# Mutating a minibinder against a DUF302 domain-containing protein

The target is a DUF302 domain-containing protein from unclassified Hydrogenophilales.

Target sequence: METPTVSFRLALPALLLALCATPTLAADPTPLNPRAIVSENFSPASFADTVSALKTQLVADGWTHLAEIDLGSRLAKKNVKLPGGLVILEFASGGATVPLLKNEATRYVAGLMPCSVSVYAMDDGRVVVSRMNAGAMAGMLEPKLGEVLKQSAARMDSGIDAALGKLATR

Starting binder sequence: MMSREEKRERLRRLRIEAYRMEKRLQAPPGGPGAPKDPEDAANMMAELIRILREIRRLEKELA

Modelled complex:
């Protein structure tokens, strides 16, 4: 039968390859920059016009507007005044996520759904449109889930760009 | 100094400029219109912030 001699010669290259291929600690990533998980754009228009244009554009693109959470007005009722405004807009993408929600193993993505778009004013009056950076988040998910998330975000981003462009050119 | 109509015209021009500059700053590195280097990007961001603040000022004056 074969001798251990052949085994130890092959083992040396395999051992060296194993050491060179030591698995990266993929679970030890560079800490996420907080801004890296959020995508933001300045609006060329007022807070109110920006909120209105986003709602109009995204509904025209086929999104379902589910909710508007006016945090600025809620805080003002408690005598906490924000200089400009703060709103969270909630949208559903139609049917793109239904297969994920029907499957118990992937239902947890409901914590990322519906798609949220926030509009807020900075203290100097600049208006910002903010939402999740799906590209940054997708790498943390199973590939199929990450791809659904990225495709949904690309639709949302296209609508946001269209709304901001119309505000700029009106 | 400026009339209301002059302020509105300036506002229109600034809004277009802000939108276009924002898109350039968001462009993939090395792409058409993208900042040439980090110093160029910083200068563009500073100018964008100045423009956006001026837009808000004009809107308040026209309100």
């Amino acid at each position: 039968m074969e001798t251990p001699t052949v085994s130890f010669r092959l083992a040396l290259p395999a051992l060296l390859l194993a050491l060179c291929a030591t698995p990266t600690l993929a679970a030890d990533p560079t800490p996420l920059n907080p801004r890296a998980i959020v995508s933001e754009n300045f609006s060329p228009a007022s807070f109110a016009d920006t909120v209105s244009a986003l709602k109009t554009q995204l509904v025209a693109d086929g999104w379902t507007h589910l909710a508007e959470i006016d945090l600025g007005s809620r805080l003002a009722k408690k005598n906490v005044k924000l200089p400009g405004g703060l709103v969270i807009l909630e949208f559903a993408s139609g049917g793109a996520t239904v297969p994920l929600l029907k499957n118990e193993a992937t239902r947890y993505v409901a914590g990322l759904m519906p798609c949220s778009v926030s509009v807020y004013a900075m203290d100097d009056g600049r208006v910002v449109v903010s939402r999740m950076n799906a590209g940054a988040m997708a790498g943390m998910l199973e590939p199929k889930l990450g791809e659904v998330l990225k495709q949904s975000a690309a639709r949302m981003d296209s609508g946001i760009d269209a709304a901001l462009g119309k505000l700029a050119t009106r | 100094m400026m009339s209301r109509e002059e302020k509105r015209e300036r506002l229109r021009r600034l809004r277009i400029e802000a939108y276009r500059m924002e898109k350039r700053l968001q462009a993939p590195p090395g792409g058409p219109g993208a900042p040439k280097d980090p110093e160029d990007a910083a200068n563009m961001m500073a100018e964008l912030i100045r423009i956006l603040r001026e837009i808000r000022r004009l809107e308040k004056e026209l309100a």

All structures and binding effects here are computed, not measured, and may be mistaken.

## Glu22→Trp

Is the binder's Glu22→Trp mutant going to bind the target worse?

Prediction: Yes, far worse. Glu22, in the binder's first helix, rests against target Asn41 and Phe42. With tryptophan, no reliable complex emerges, perhaps because the bulky ring cannot fit there. The starting design remains the parent sequence, the best so far.

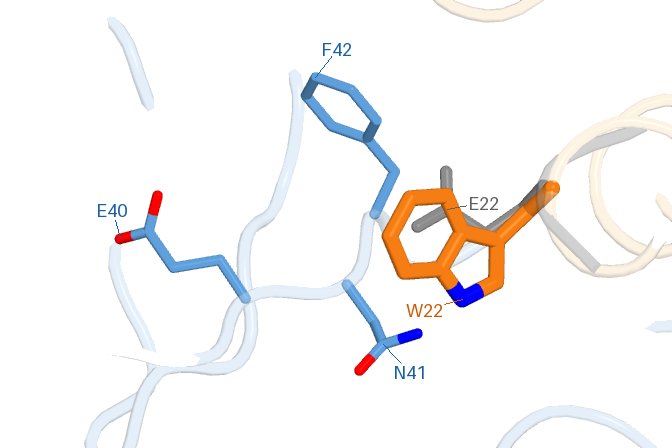
Glu22→Trp overlaid on the parent's pose near target Glu40, Asn41 and Phe42, with the old side chain gray, the new one orange and target residues blue. Here and below, any dashes link polar atoms that lie close in one sampled model; the text follows the consensus of the predictions, so the two can differ.

## Glu22→Tyr + Ile55→Tyr

After Glu22→Tyr + Ile55→Tyr, how well does this binder bind?

Prediction: Probably far less well than before. Another aromatic ring replaces Glu22, while Ile55, which grazes target Pro44 from the second helix, also grows. The binder's placement becomes uncertain. Crowding is plausible, but either mutation could be responsible.

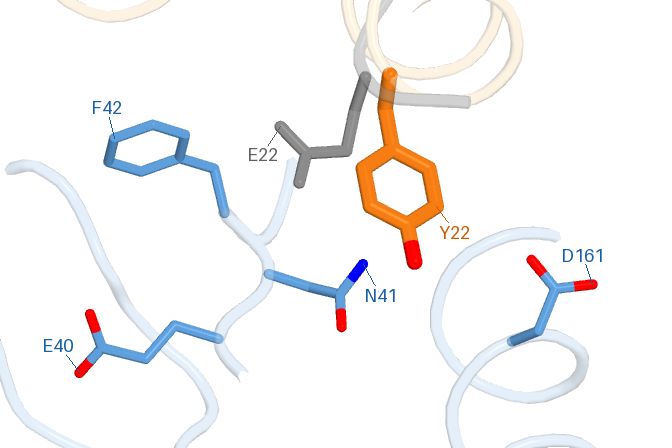
Glu22→Tyr overlaid on the parent's pose near target Glu40, Asn41, Phe42 and Asp161.

## Ile16→Leu

Can Ile16→Leu be regarded as beneficial for engagement of the target?

Prediction: Yes, it is beneficial. Both side chains only brush target Ala168 and Thr169, so contacts do not explain the gain. Leucine generally favors helices more than isoleucine does and may steady the first helix. This mutant becomes the parent sequence.

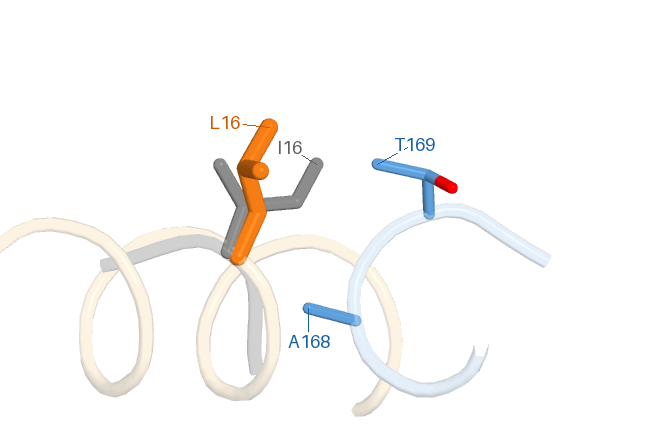
Ile16→Leu beside target Ala168 and Thr169.

## Glu22→Leu

Is the Glu22→Leu mutant going to bind the target worse?

Prediction: Yes, much worse. In the current parent sequence, Glu22 also hydrogen-bonds to the backbone of target Phe42. Leucine's side chain cannot do so, and no dependable binding arrangement is found. Since leucine is of similar size, polarity seems to matter here as well as bulk.

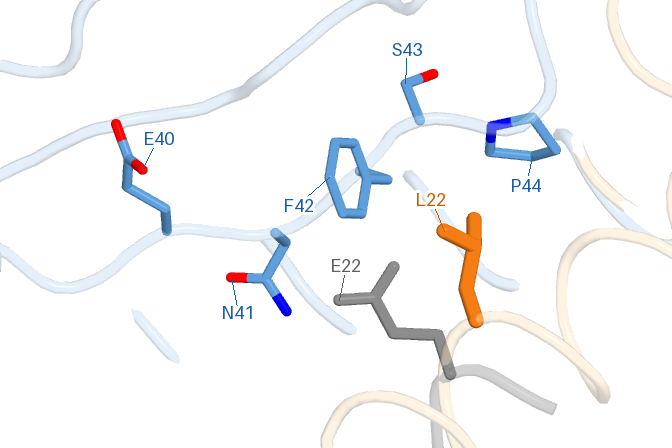
Glu22→Leu near target Glu40 through Pro44.

## Glu22→Asp + Gln26→Asn

After Glu22→Asp + Gln26→Asn, how well does this binder bind?

Prediction: Probably better than before. Asp22 keeps glutamate's contacts and adds a hydrogen bond to target Asn41. Asn26, like the glutamine it replaces, only skims target Glu40 and Asn41. The shorter acid may sit better against this strand, though the pair prevents assigning credit. Both mutations enter the parent sequence.

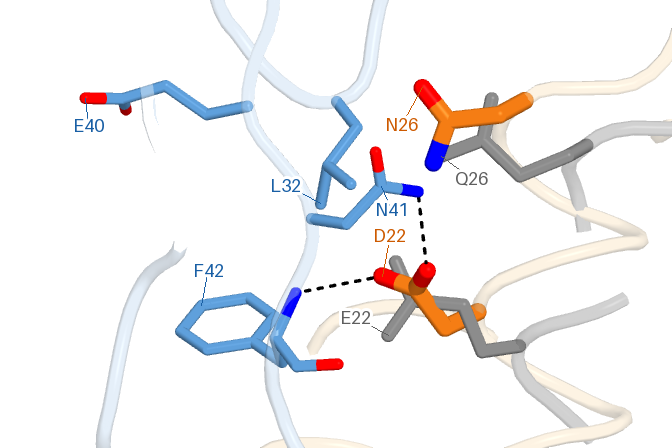
Glu22→Asp + Gln26→Asn near target Leu32, Glu40, Asn41 and Phe42.

## Arg56→Ala

Can Arg56→Ala be regarded as beneficial for engagement of the target?

Prediction: No, it is inconsequential. From the second helix, Arg56 hydrogen-bonds to the backbone of target Pro44 and Ala45 and leans on Ala45 and Gly125. Alanine keeps only the Gly125 contact. Binder neighbors may compensate: Ile55 settles against Pro44, while Glu59 meets Ala45 and bonds to the Ser46 backbone. The parent sequence keeps arginine.

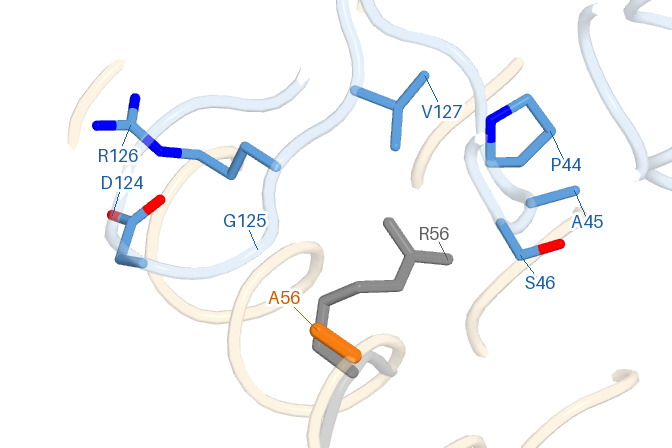
Arg56→Ala near target Pro44 through Ser46 and Asp124 through Val127.

## Asp22→Ile + Arg56→Leu

Is the Asp22→Ile + Arg56→Leu mutant going to bind the target worse?

Prediction: Yes, far worse. Hydrocarbon side chains replace hydrogen-bonding ones in both helices, and the complex cannot be modelled with confidence. Given the earlier leucine result at position 22, losing Asp22's bonds to target Asn41 and Phe42 is the likelier cause, although Leu56 may contribute.

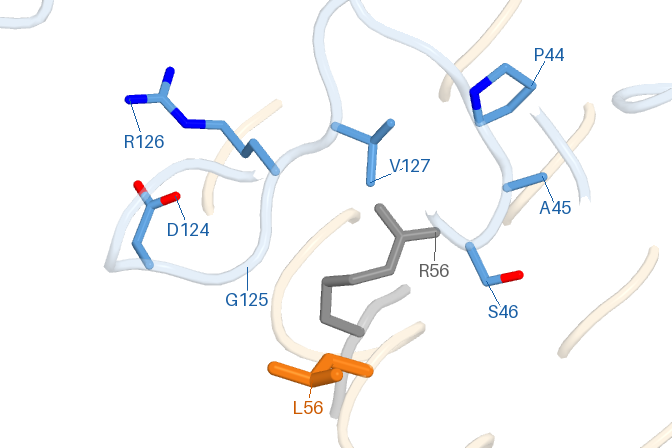
Arg56→Leu near target Pro44 through Ser46 and Asp124 through Val127.

## Asp22→Glu + Met45→Glu

After Asp22→Glu + Met45→Glu, how well does this binder bind?

Prediction: Probably much less well than before. Glu22 still bonds to target Asn41 but misses the Phe42 backbone. In the second helix, Met45 lies against Phe42, whereas Glu45 makes no lasting target contact. A charge is a poor partner for an aromatic face, so lost hydrophobic contact may add to the lost bond.

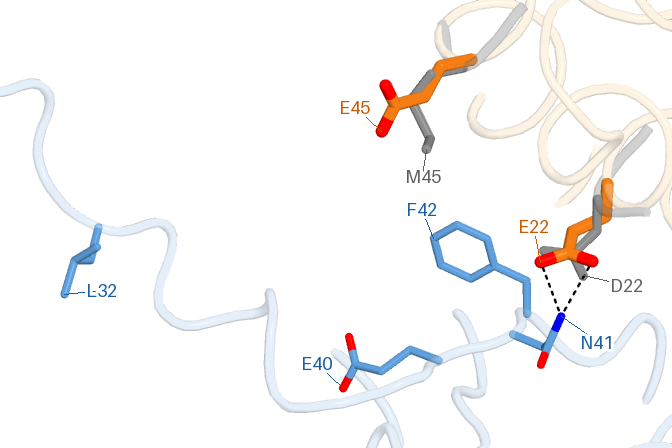
Asp22→Glu + Met45→Glu near target Leu32, Glu40, Asn41 and Phe42.

## Tyr19→Thr

Can Tyr19→Thr be regarded as beneficial for engagement of the target?

Prediction: No, it is strongly detrimental. Tyr19, in the first helix, lies along a target helix, touching Asp161, Leu164, Gly165 and Ala168 and hydrogen-bonding to Asp161. The mutant has no trustworthy docked structure. Threonine retains a hydroxyl but presumably lacks the reach and broad surface of the ring.

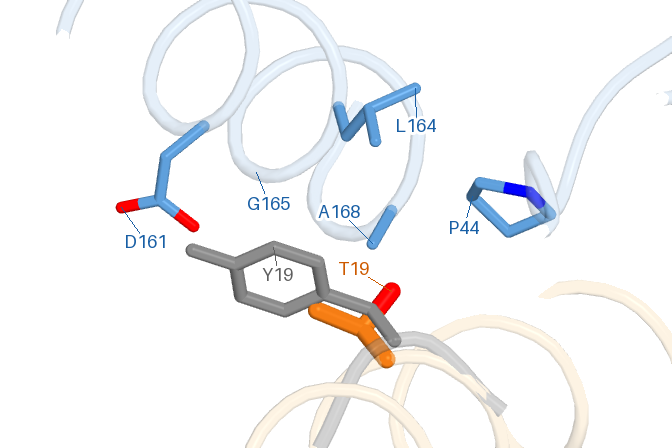
Tyr19→Thr overlaid on the parent's pose near target Pro44, Asp161, Leu164, Gly165 and Ala168.

## Tyr19→Lys + Ala41→Asn

Is the Tyr19→Lys + Ala41→Asn mutant going to bind the target worse?

Prediction: Yes, far worse. Again the binder finds no convincing position. Lysine could in principle pair with target Asp161, but offers no flat ring to cover the helix. Binder Ala41 has no stable target contact, which points toward the loss of Tyr19 without isolating it.

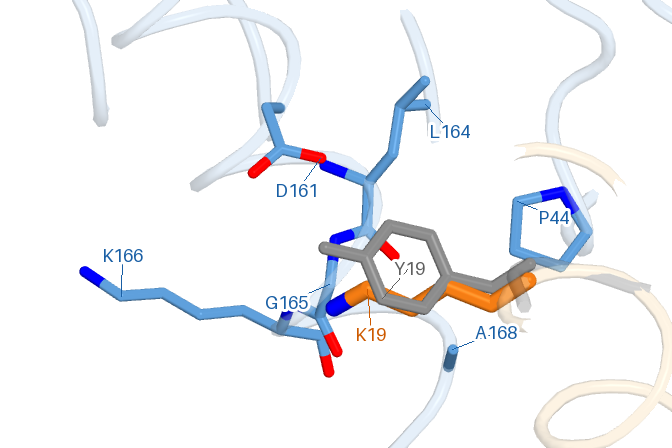
Tyr19→Lys overlaid on the parent's pose near target Pro44, Asp161, Leu164, Gly165, Lys166 and Ala168.

## Arg56→Glu

After Arg56→Glu, how well does this binder bind?

Prediction: Probably far less well than before. The bonds to the target's Pro44 and Ala45 backbone vanish, and Glu56 only grazes Asp124 and Gly125. The binder shifts, with its Arg15 meeting target Ala168. Alanine loses those bonds harmlessly, so the likelier problem is negative charge near Asp124 and the backbone carbonyls.

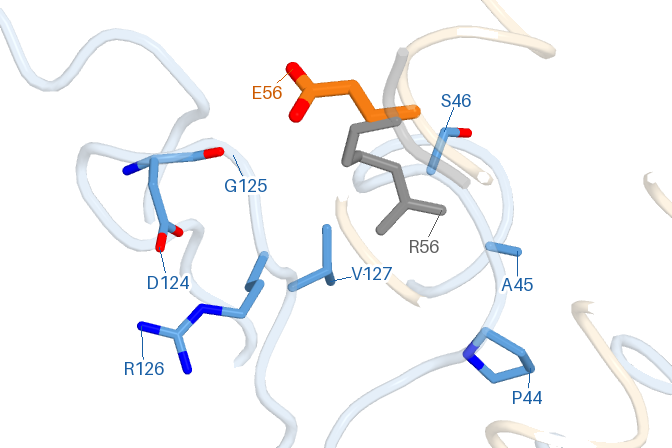
Arg56→Glu near target Pro44 through Ser46 and Asp124 through Val127.

## Ala18→Thr

Can Ala18→Thr be regarded as beneficial for engagement of the target?

Prediction: No, it is detrimental. In the first helix, threonine presses against target Pro44, which alanine only brushes. Binder Arg15, Ile49 and Leu52 gain contacts, but Leu52 leaves target Phe42 and binder Arg53 loses its salt bridge to Asp124. The extra bulk seems to disturb the second helix's fit.

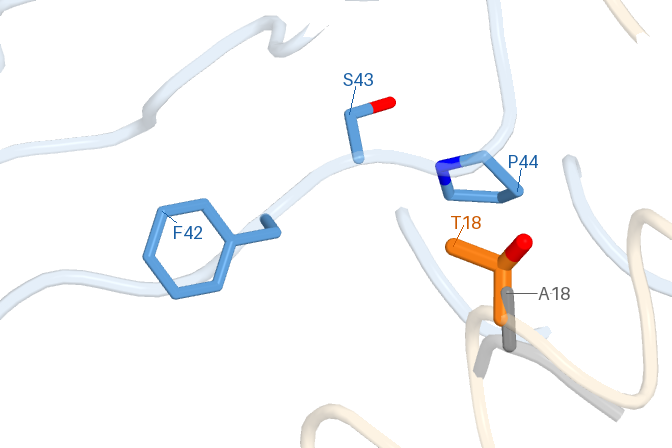
Ala18→Thr beside target Phe42, Ser43 and Pro44.

## Arg12→Gly + Arg56→Lys

Is the Arg12→Gly + Arg56→Lys mutant going to bind the target worse?

Prediction: No, about equally. Arg12 lies at the interface's edge, lightly touching target Ala168 and Arg170, and glycine still skims Ala168. Lys56 keeps the positive charge, the bond to the Ala45 backbone and the Gly125 contact, apparently enough to stand in for arginine. Neither mutation is carried forward.

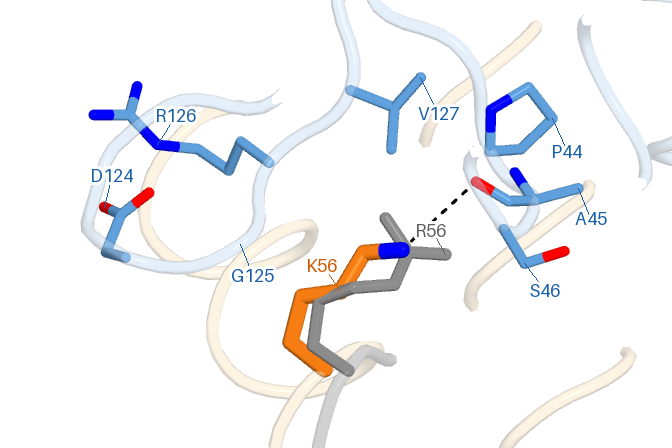
Arg56→Lys near target Pro44 through Ser46 and Asp124 through Val127.

## Arg15→Ser + Glu59→Lys

After Arg15→Ser + Glu59→Lys, how well does this binder bind?

Prediction: Probably much less well than before. Arg15 lies against target Pro44 and bonds to its backbone, whereas serine touches only Ala168. Lys59 takes up a Pro44 backbone bond but sits near the target's likewise positive Arg170. Binder Arg56 also loses its backbone bonds, and Arg53 fits less closely against target Asp124. Lost packing and repulsion could both contribute.

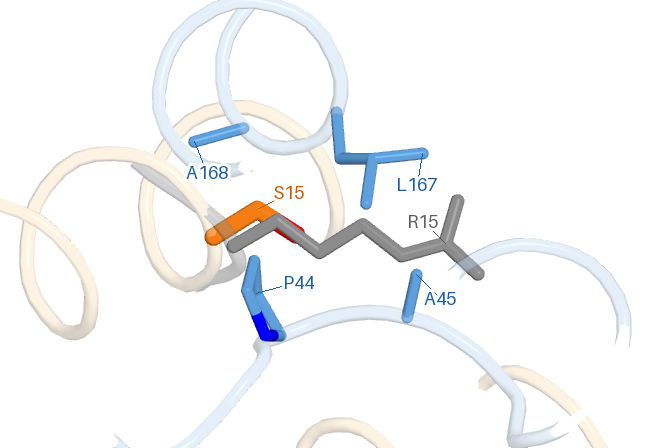
Arg15→Ser near target Pro44, Ala45, Leu167 and Ala168.

## Leu52→Ile + Arg56→Trp

Can Leu52→Ile + Arg56→Trp be regarded as beneficial for engagement of the target?

Prediction: No, it is highly detrimental. Leu52 nestles against target Phe42 and Arg126, one helical turn from Arg56. The mutant yields no credible complex. Isoleucine's different branching may spoil the fit, or tryptophan may crowd target Gly125, and the two cannot be separated.

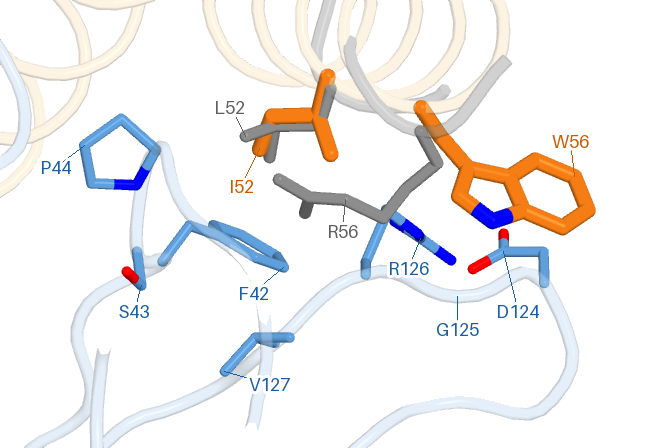
Leu52→Ile + Arg56→Trp near target Phe42 through Pro44 and Asp124 through Val127.

## Arg15→Lys

Is the Arg15→Lys mutant going to bind the target worse?

Prediction: No, about equally. Lysine loses the bond to the target's Pro44 backbone but still lies against Pro44 and also reaches Ala168. A long side chain covering the proline may matter more than that bond. The parent sequence retains Arg15.

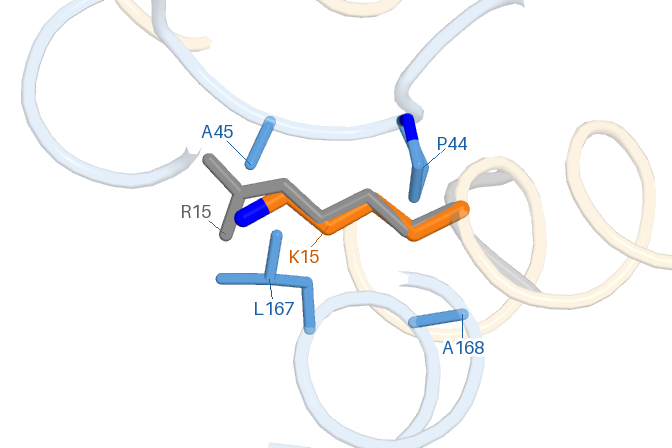
Arg15→Lys near target Pro44, Ala45, Leu167 and Ala168.

## Pro29→Leu + Glu59→Gly

After Pro29→Leu + Glu59→Gly, how well does this binder bind?

Prediction: Probably less well than before. Binder loop position 29 has no steady target contact with either residue. Gly59 gives up glutamate's light touch on target Pro44, Ala45 and Ser46. The binder moves, and its Arg56 lets go of Pro44 and Ala45. Removing a loop proline or putting glycine in a helix could each loosen the fold.

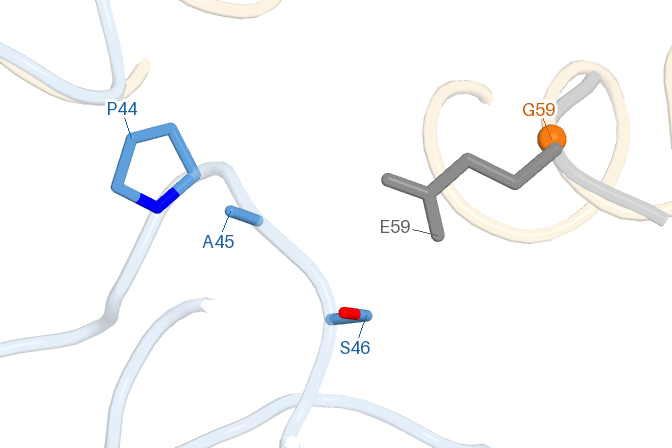
Glu59→Gly beside target Pro44, Ala45 and Ser46.

## Arg56→Val + Glu59→Gln

Can Arg56→Val + Glu59→Gln be regarded as beneficial for engagement of the target?

Prediction: Yes, it is beneficial. Val56 gives up arginine's backbone bonds but stays against target Gly125. Gln59 rests on target Ser46 and hydrogen-bonds to its backbone. Binder Arg15 gains contact with Ala45, while Arg53 sits less snugly on Asp124 but keeps its salt bridge. As with Ala56, a compact residue may let position 59 approach the loop, though neither mutation is tested alone. Both are kept.

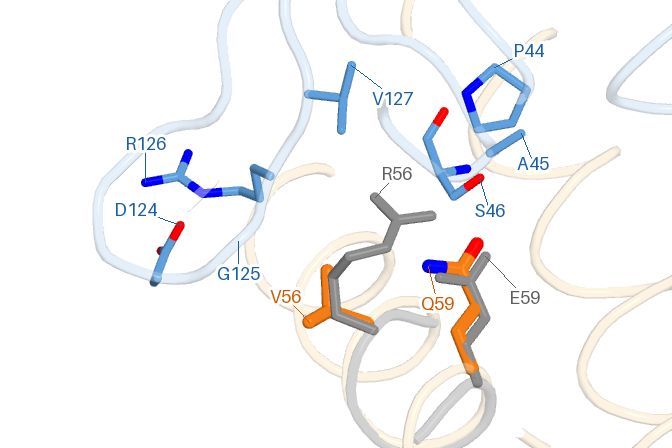
Arg56→Val + Glu59→Gln near target Pro44 through Ser46 and Asp124 through Val127.

## What this target wants from a binder

The best design carries Ile16→Leu + Glu22→Asp + Gln26→Asn + Arg56→Val + Glu59→Gln. It is predicted to bind far better than the starting design, with a confidently modelled interface.

Final binder sequence: MMSREEKRERLRRLRLEAYRMDKRLNAPPGGPGAPKDPEDAANMMAELIRILREIVRLQKELA

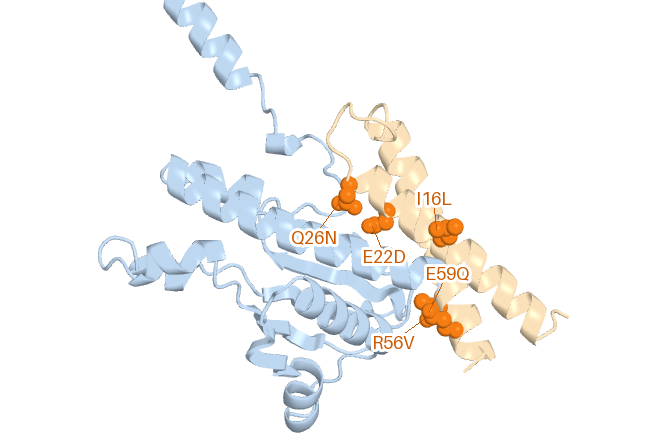
The whole final complex, with the target pale blue, the binder pale orange and side chains that differ from the start as orange spheres.

On the binder's first helix, the predictions favor tyrosine at 19 to cover the target helix from Asp161 to Ala168, with Lys23 forming a salt bridge to Asp161. They favor an acid at 22, where aspartate bonds to target Asn41 and Phe42. Position 15 suits a long arginine or lysine over target Pro44, position 16 prefers leucine to isoleucine, and 18 does better as alanine than threonine.

On the second helix, the favored design sets hydrophobic Leu48, Ile49 and Leu52 against target Phe42 and Arg126, and pairs Arg53 with Asp124. Position 56 tolerates small or positive side chains, and the best combination is valine there with glutamine at 59, reaching the target's Ser46 backbone.

The predictions argue against aromatic or hydrocarbon residues at binder position 22, the loss of Tyr19 and negative charge at 56. With less certainty, because they appear only in paired mutations, they also discourage an acid at 45, serine at 15, tryptophan at 56, and lysine or glycine at 59.